The target is the flagellar protein FlhE from Pseudomonadaceae: MPGRERASVPLQPPDLARERRLAEVRWRFSLAPSAQVRAWLCHPQRCIELPHNWGRSDALTGLDAGQPLWFRFRLAPRAEPQPVGAIELIVEYR

The starting binder is an antibody Fv: VH: DVKLVESGGGLVKLGGSLKLSCAASGFTFSDYFMSWVRQTPEKRLELVAVINNDGSNSYYPDTVKGRFTISRDNAQNTLYLQMSSLKSEDTALYYCARLDWIDSFYLDYWGQGTTLTVSS VL: DVVMTQTPLSLPVSLGDQASISCRSSQSYIRYFGPNNLHWYLQKPGQSPKLLIYKVSNRDSGVPDRFSGSGSGTDFTLKISRVEAEDLGVYFCSQEQAPSFTFGGGTKLEIK

Predicted structure:
Amino acid sequence: MPGRERASVPLQPPDLARERRLAEVRWRFSLAPSAQVRAWLCHPQRCIELPHNWGRSDALTGLDAGQPLWFRFRLAPRAEPQPVGAIELIVEYR
Amino acid sequence: DVKLVESGGGLVKLGGSLKLSCAASGFTFSDYFMSWVRQTPEKRLELVAVINNDGSNSYYPDTVKGRFTISRDNAQNTLYLQMSSLKSEDTALYYCARLDWIDSFYLDYWGQGTTLTVSS
Amino acid sequence: DVVMTQTPLSLPVSLGDQASISCRSSQSYIRYFGPNNLHWYLQKPGQSPKLLIYKVSNRDSGVPDRFSGSGSGTDFTLKISRVEAEDLGVYFCSQEQAPSFTFGGGTKLEIK
Repeated sequence: MPGRERASVPLQPPDLARERRLAEVRWRFSLAPSAQVRAWLCHPQRCIELPHNWGRSDALTGLDAGQPLWFRFRLAPRAEPQPVGAIELIVEYR
Repeated sequence: DVKLVESGGGLVKLGGSLKLSCAASGFTFSDYFMSWVRQTPEKRLELVAVINNDGSNSYYPDTVKGRFTISRDNAQNTLYLQMSSLKSEDTALYYCARLDWIDSFYLDYWGQGTTLTVSS
Repeated sequence: DVVMTQTPLSLPVSLGDQASISCRSSQSYIRYFGPNNLHWYLQKPGQSPKLLIYKVSNRDSGVPDRFSGSGSGTDFTLKISRVEAEDLGVYFCSQEQAPSFTFGGGTKLEIK
């Protein structure tokens, strides 16, 4: 049985992001110590895989900052459902 | 009893190298992010490096990036800081500190520190 | 990067008085989502810093209830309702903005 997937509620951009472009994104998500998870950060145009539970990336640079962003998580097969703890997303615009 | 004990500080000449160690006990080391924070002679606190719980990613401010490397050995419950190309501005008291990262980032336990002095 | 500005730099008080310390952050990035990441540390003379208040207003274990934190956005305050001799030291605020965090310059509390 493949791992289960969950998506965060789409995180709505603040008003000052209108007509701006994304630059660097910075993230953190916390998990129960035993959890095995793959993670992505998604924009309507594309998702990028997050290789670590904490980091930064400019791989979404140039995309419309006025669009929502959301996380996707995929649990390892046979893993018990685990809550993803605190989620943090910081965005640089240009 | 959470305990963090730093070692390896000393006197080093400009451009030299030194490796700091921090022995951790009293908690599950591999569950926590760890950091090095330094206190300058002017008593300012400055982040030096952060490493996540499995050691797969690290962060350095520009002041030390490329010169310092944080690492961890989760089997030995030890945190390291490899420093090179040392400058006079690196003279400080270096603290090993545990990050509680589940909910928010804060340094819930600090060691007693080890002193680095960089001389000409 | 975020700059944390603390005022005052030195705060002389009499025992039993109320003390108030301010911390202001410069915002260089927009937080999309995440908890309030403003924390306070106390460094008593001759000791390493210790966590005092986390997430703006939560006291760490063993911290007396005369300490309270408040604030939002870029402006935060630590209050001590009745200063005691063991409260001497330097208070630092800190704010996290993944993947880093920064410290304020410190406020020295002096009994006078």

The site has two neighbouring patches. The light chain's CDR-L1 runs along the target strand from I87 to Y93, while the heavy chain and CDR-L3 gather around W54, R26 and R28. Binder residues carry H: or L: for heavy or light chain, numbered sequentially along each; unprefixed residues belong to the target. All structures and binding effects here are computed and would need experimental confirmation.

## Variant 1

True or false: with Y to W at position L:29, F to Y at L:33 and P to I at L:99, the binder no longer binds as well as the starting sequence.

Prediction: False; it binds better. L:W29 gives up a hydrogen bond to R26 but extends its packing to E24 and V91. L:Y33 adds backbone pairing with L89. L:I99, which has the backbone NH that proline lacks, forms a backbone hydrogen bond to W54 and reaches G55 and R56. No single mutation can take the credit, and all three enter the parent sequence, our best so far.

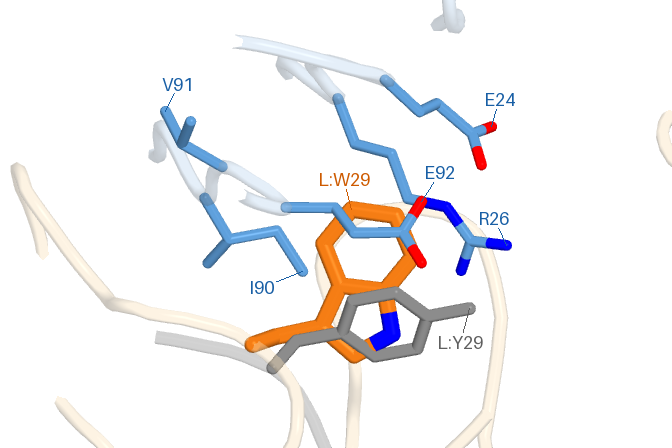
Y to W at L:29 with E24, R26, I90, V91 and E92; old side chains are gray, new ones orange and target residues blue. Here and below, any dashes link polar atoms that lie close in one sampled model; the text follows the consensus of the predictions, so the two can differ.

## Variant 2

Are I to L at position L:30 and G to E at L:34 likely to harm binding?

Prediction: Yes, likely very harmful. In the parent sequence, L:I30 rests against P14, L16 and Y93 and pairs with the V91 backbone, while L:G34 grazes I87 and E88. The variant cannot be placed reliably. A glutamate beside E88 might be repelled, but either mutation could be responsible.

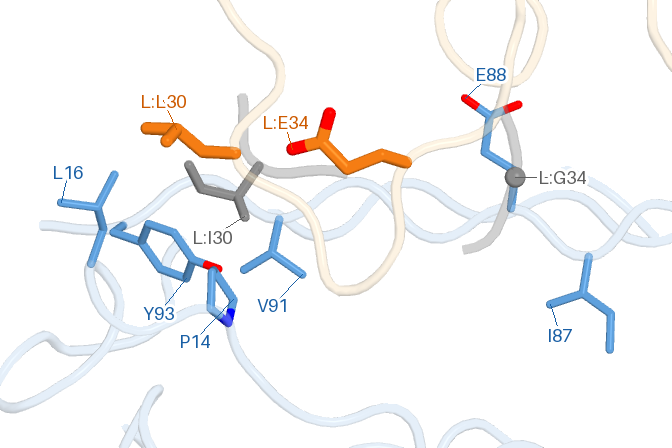
I to L at L:30 and G to E at L:34, with P14, I87, E88, V91 and Y93.

## Variant 3

Up, down or flat: how does N to Y at position H:57 affect binding?

Prediction: Sharply down. This CDR-H2 asparagine lies against H52 and W54 and hydrogen-bonds to the W54 backbone. Tyrosine yields no dependable structure of the complex, perhaps because its ring cannot fit where a short amide does.

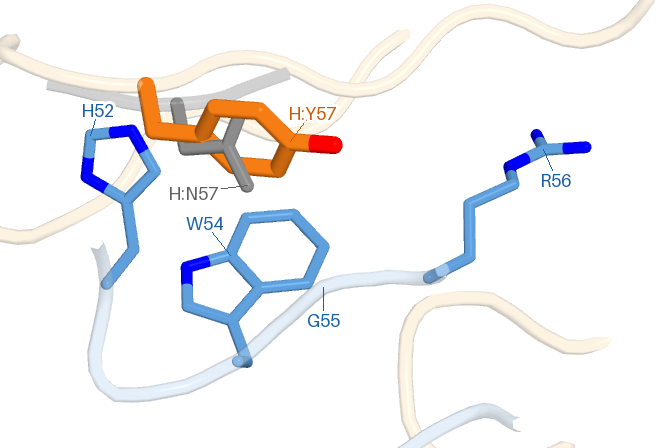
N to Y at H:57, with H52, W54, G55 and R56.

## Variant 4

If you tried D to S at position H:103, Y to G at L:32 and Y to V at L:33, what would you anticipate?

Prediction: A decline in binding. H:D103 only brushes A86, but the tyrosines cover a hydrophobic patch including L11, L89 and V91. Removing both rings plausibly costs that packing, although the mutations are not separated and the new arrangement is uncertain.

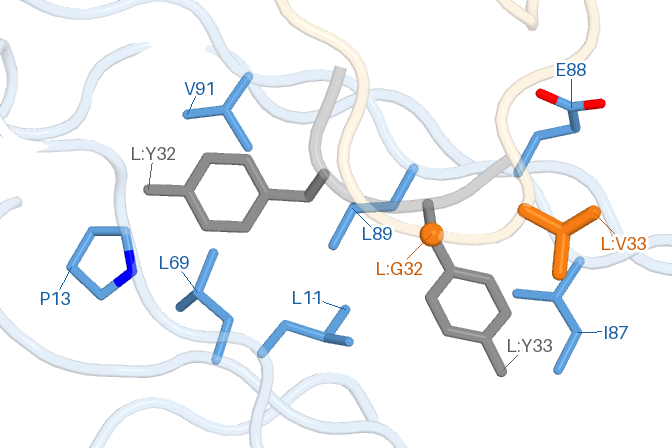
Y to G at L:32 and Y to V at L:33, laid onto the earlier design's pose, with L11, P13, L89 and V91.

## Variant 5

Statement: N to R at position H:57, W to Y at L:29 and A to P at L:98 would impair recognition. True?

Prediction: True, recognition is impaired. In the parent sequence, H:N57 bonds to W54, L:W29 spans R26 and I90 to E92, and the L:A98 backbone bonds to R28. Arginine is much longer than asparagine, and proline restricts a backbone. Without a trustworthy model of the complex, we cannot assign blame.

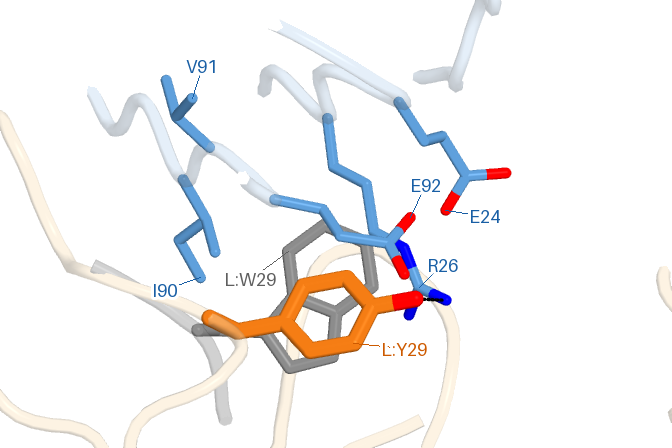
W to Y at L:29, with E24, R26, I90, V91 and E92.

## Variant 6

Does F to Y at position H:105, with I to Y at L:30, make a stronger binder than the parent sequence?

Prediction: No, about equivalent. H:Y105 in CDR-H3 adds a hydrogen bond to W54, but H:N52 and L:I99 lose interactions with that same residue. L:Y30 keeps P14, Y93 and the V91 pairing while leaving L16. Gains and losses may cancel, and neither mutation is kept.

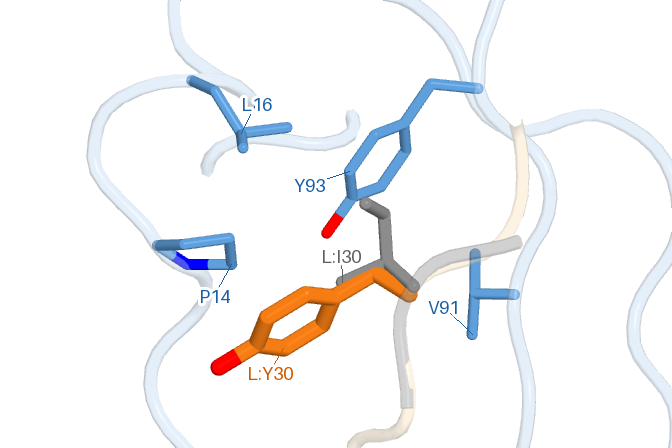
I to Y at L:30, with P14, L16, V91 and Y93.

## Variant 7

True or false: with R to M at position L:31, the binder no longer binds as well as the parent sequence.

Prediction: False; it binds far better. The arginine forms a salt bridge with E88 and leans on I90. With methionine the binder shifts, and L:M31 takes over the former role of L:I30, nestling against P14 and Y93 and pairing with the V91 backbone. H:W101 also gains contact with L31 and A32. A flexible hydrophobic side chain apparently permits an alignment worth more than the salt bridge. This becomes the parent sequence.

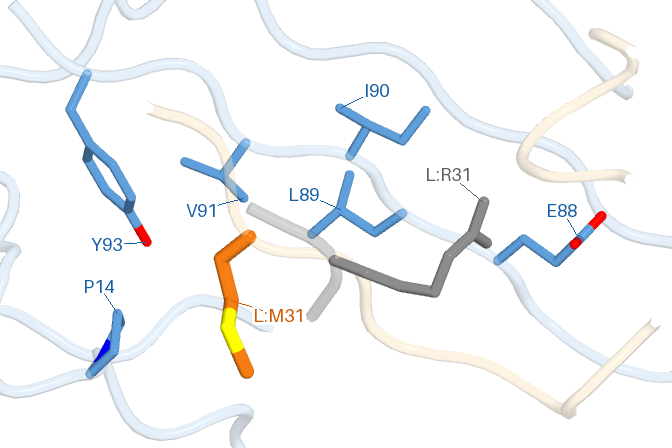
R to M at L:31, with P14, E88, I90, V91 and Y93.

## Variant 8

Is I to S at position L:99 likely to harm binding?

Prediction: Yes, likely harmful. Serine still touches W54 and adds a hydrogen bond to R56, but H:W101 loses L31 and A32. A small polar group is probably a poorer partner than isoleucine for the tryptophan ring.

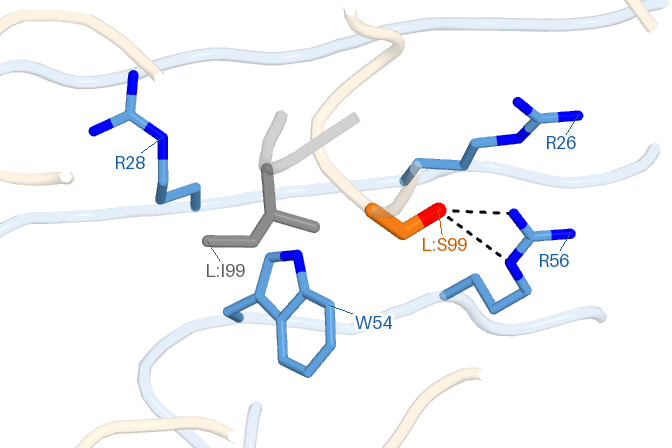
I to S at L:99, with R26, R28, W54 and R56.

## Variant 9

Up, down or flat: how does N to E at position L:37 affect binding?

Prediction: Far down. The CDR-L1 asparagine only skims R28 and E88. Glutamate makes a salt bridge with R28 but brings its negative charge close to E88. Repulsion, or the cost of removing water from a charged group, may outweigh the new bridge.

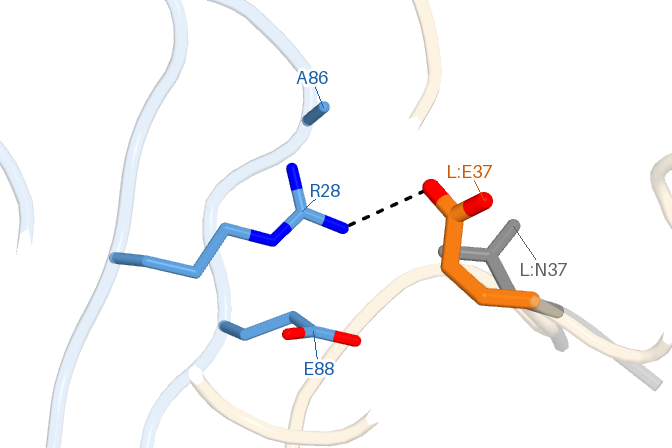
N to E at L:37, with R28, A86 and E88.

## Variant 10

If you tried N to D at position H:57, what would you anticipate?

Prediction: A decline in binding. Aspartate stays against W54 but loses H52 and the hydrogen bond to the W54 backbone. It matches asparagine in size yet cannot donate a side-chain hydrogen bond. Together with the tyrosine and arginine variants, this suggests a preference for a compact, neutral donor.

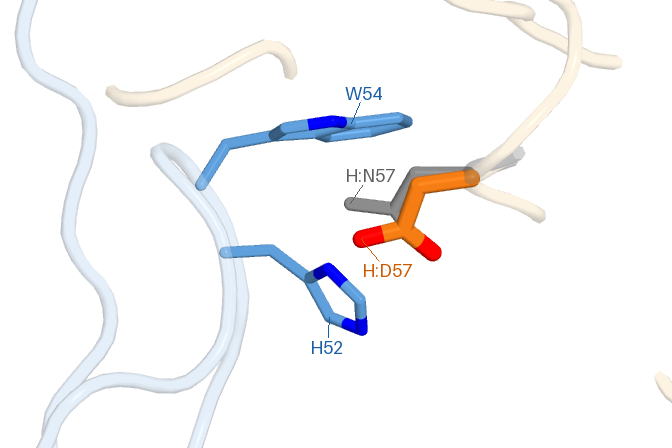
N to D at H:57, with H52 and W54.

## Variant 11

Statement: W to Y at position L:29 and I to A at L:30 would impair recognition. True?

Prediction: Not true; recognition improves. L:Y29 retains the tryptophan's contact with R20 and backbone pairing with Y93. L:A30 keeps E92 but no longer reaches I90, and H:N53 gains P33. Less bulk may let the loop settle, though this pair alone cannot say which mutation helps. Both join the parent sequence.

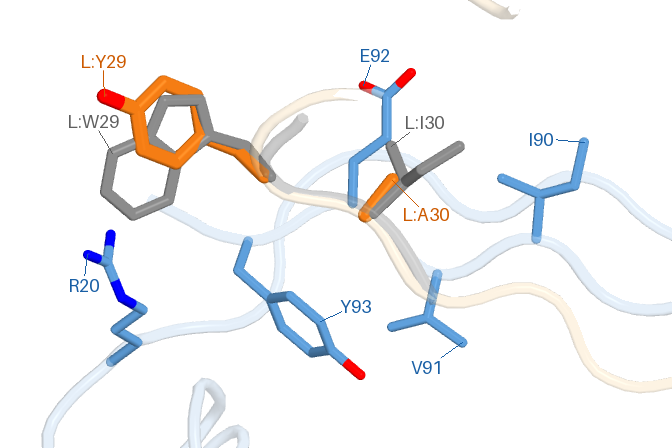
W to Y at L:29 and I to A at L:30, with R20, I90, E92 and Y93.

## Variant 12

Does P to L at position L:35 make a stronger binder than the parent sequence?

Prediction: No, much weaker. Proline sits against A86 and E88, whereas leucine finds no lasting contact. The binder moves, L:Y29 loses its pairing with Y93, and the heavy chain leaves P33. Proline's rigidity probably helps hold CDR-L1 in shape.

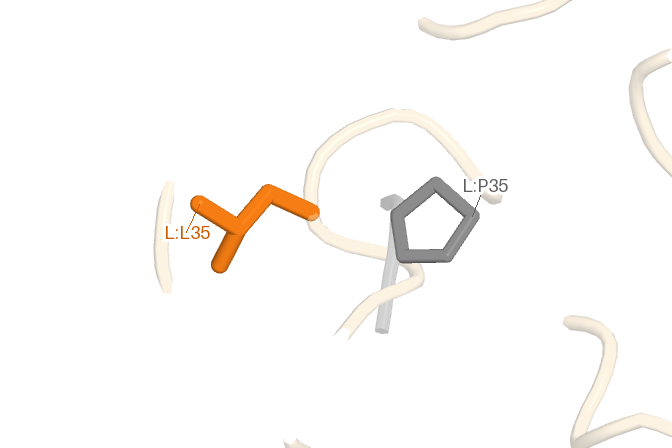
P to L at L:35, with the old binder laid onto the new pose and no target residue close enough to draw.

## Variant 13

True or false: with N to F at position H:52, the binder no longer binds as well as the parent sequence.

Prediction: True, it binds far less well. Both side chains touch W54, but with phenylalanine present, H:F33 loses its own contact there. The extra ring may crowd an already well-surrounded tryptophan, and new backbone hydrogen bonds elsewhere do not appear to compensate.

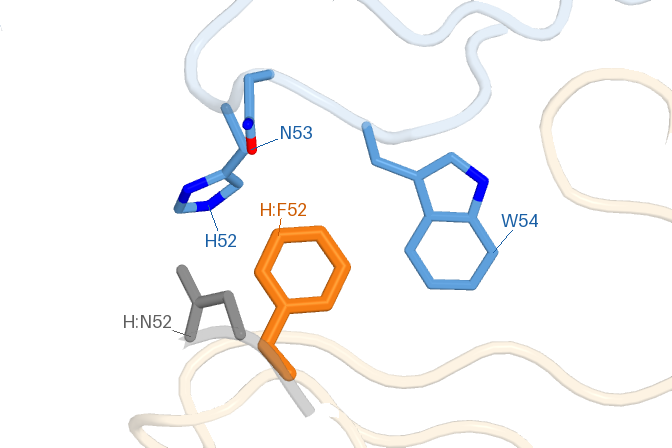
N to F at H:52, with H52, N53 and W54.

## Variant 14

Are Y to W at position L:33 and I to V at L:99 likely to harm binding?

Prediction: Yes, likely very harmful. L:W33 still meets L11, L89 and V91 but loses tyrosine's hydrogen bond to the Q12 backbone. L:V99 keeps R28 and W54. The missing hydroxyl is a suspect, though such modest contact changes do not fully explain the drop.

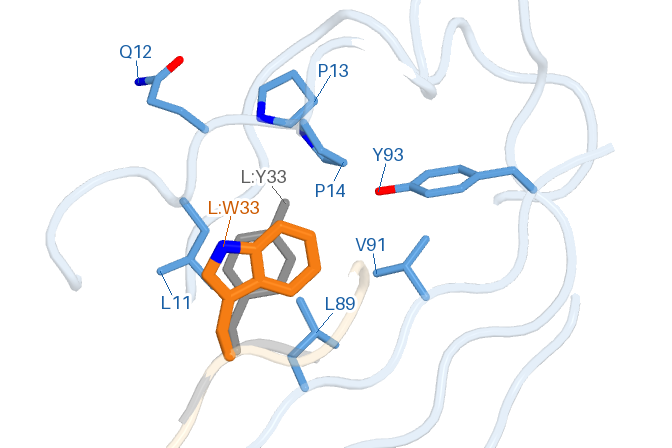
Y to W at L:33, with L11, Q12, L89 and V91.

## Variant 15

Up, down or flat: how does A to I at position L:30 affect binding?

Prediction: Steeply down. Isoleucine regains I90 alongside E92, while H:N53 loses P33. This isolates one mutation from variant 11 and shows that alanine is favored alongside L:Y29. Larger residues were tolerated before the loop realigned; now a branched side chain may hinder its fit.

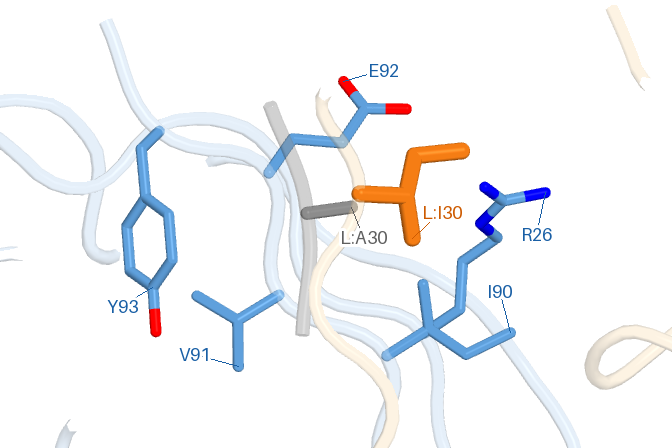
A to I at L:30, with R26, I90 and E92.

## Variant 16

If you tried Y to N at position L:33, A to G at L:98 and I to T at L:99, what would you anticipate?

Prediction: A large decline in binding. L:N33 surrenders Q12, L89 and V91, hardly reaching even L11. L:G98 loses R26, W27, E88 and I90. The binder shifts, with L:G98 bonding to W54 and L:T99 to R56. These polar contacts seem a poor exchange for the lost packing, though no one mutation can be singled out.

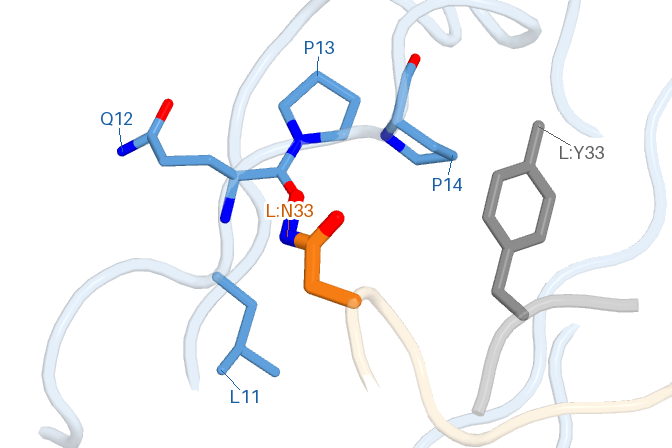
Y to N at L:33, with the old binder laid onto the new pose, beside L11, Q12, P13 and P14.

## Variant 17

Statement: S to G at position L:100 would impair recognition. True?

Prediction: True, recognition is severely impaired. Serine makes only a glancing contact with R26, too little for its loss to explain the result. Glycine may loosen CDR-L3, with effects further away: L:Y29 loses its Y93 pairing, L:A30 leaves E92 and H:W101 leaves P33.

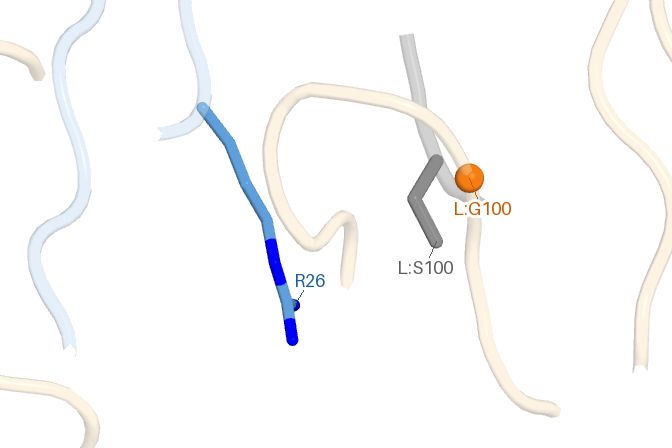
S to G at L:100, with R26.

## What the target wants

The best design overall is variant 11: VH: DVKLVESGGGLVKLGGSLKLSCAASGFTFSDYFMSWVRQTPEKRLELVAVINNDGSNSYYPDTVKGRFTISRDNAQNTLYLQMSSLKSEDTALYYCARLDWIDSFYLDYWGQGTTLTVSS VL: DVVMTQTPLSLPVSLGDQASISCRSSQSYAMYYGPNNLHWYLQKPGQSPKLLIYKVSNRDSGVPDRFSGSGSGTDFTLKISRVEAEDLGVYFCSQEQAISFTFGGGTKLEIK

It differs from the start at L:A30, L:M31, L:Y33 and L:I99, with L:29 back to tyrosine. It is predicted to bind far better than the start, through a confidently modelled interface.

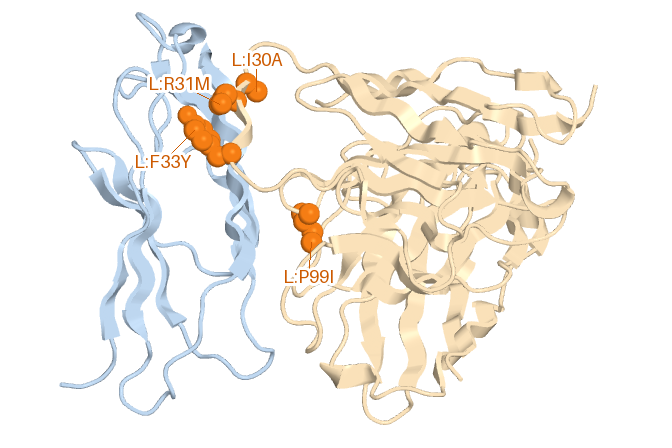
The final complex, with the target pale blue, the binder pale orange and side chains that differ from the start as orange spheres.

The predictions favor a CDR-L1 that lies along the target like an extra strand, with L:Y29, L:M31 and L:Y33 pairing with the backbones of Y93, V91 and L89. They favor a small residue at L:30, hydrophobic methionine at L:31 against P14 and Y93, and tyrosine at L:33, whose ring covers L11 and whose hydroxyl can reach the Q12 backbone.

Around W54, they favor hydrophobic isoleucine at L:99 and compact asparagines at H:52 and H:57. H:F33 and H:Y59 complete that patch, while H:W101 covers the target loop from L31 to P33. L:P35 and L:S100 are best retained, probably for loop shape.

The predictions disfavor added negative charge near E88, extra rings in CDR-H2 beside W54, and trading hydrophobic packing for polar contacts. On this target, a new salt bridge or hydrogen bond is no guarantee of better predicted binding.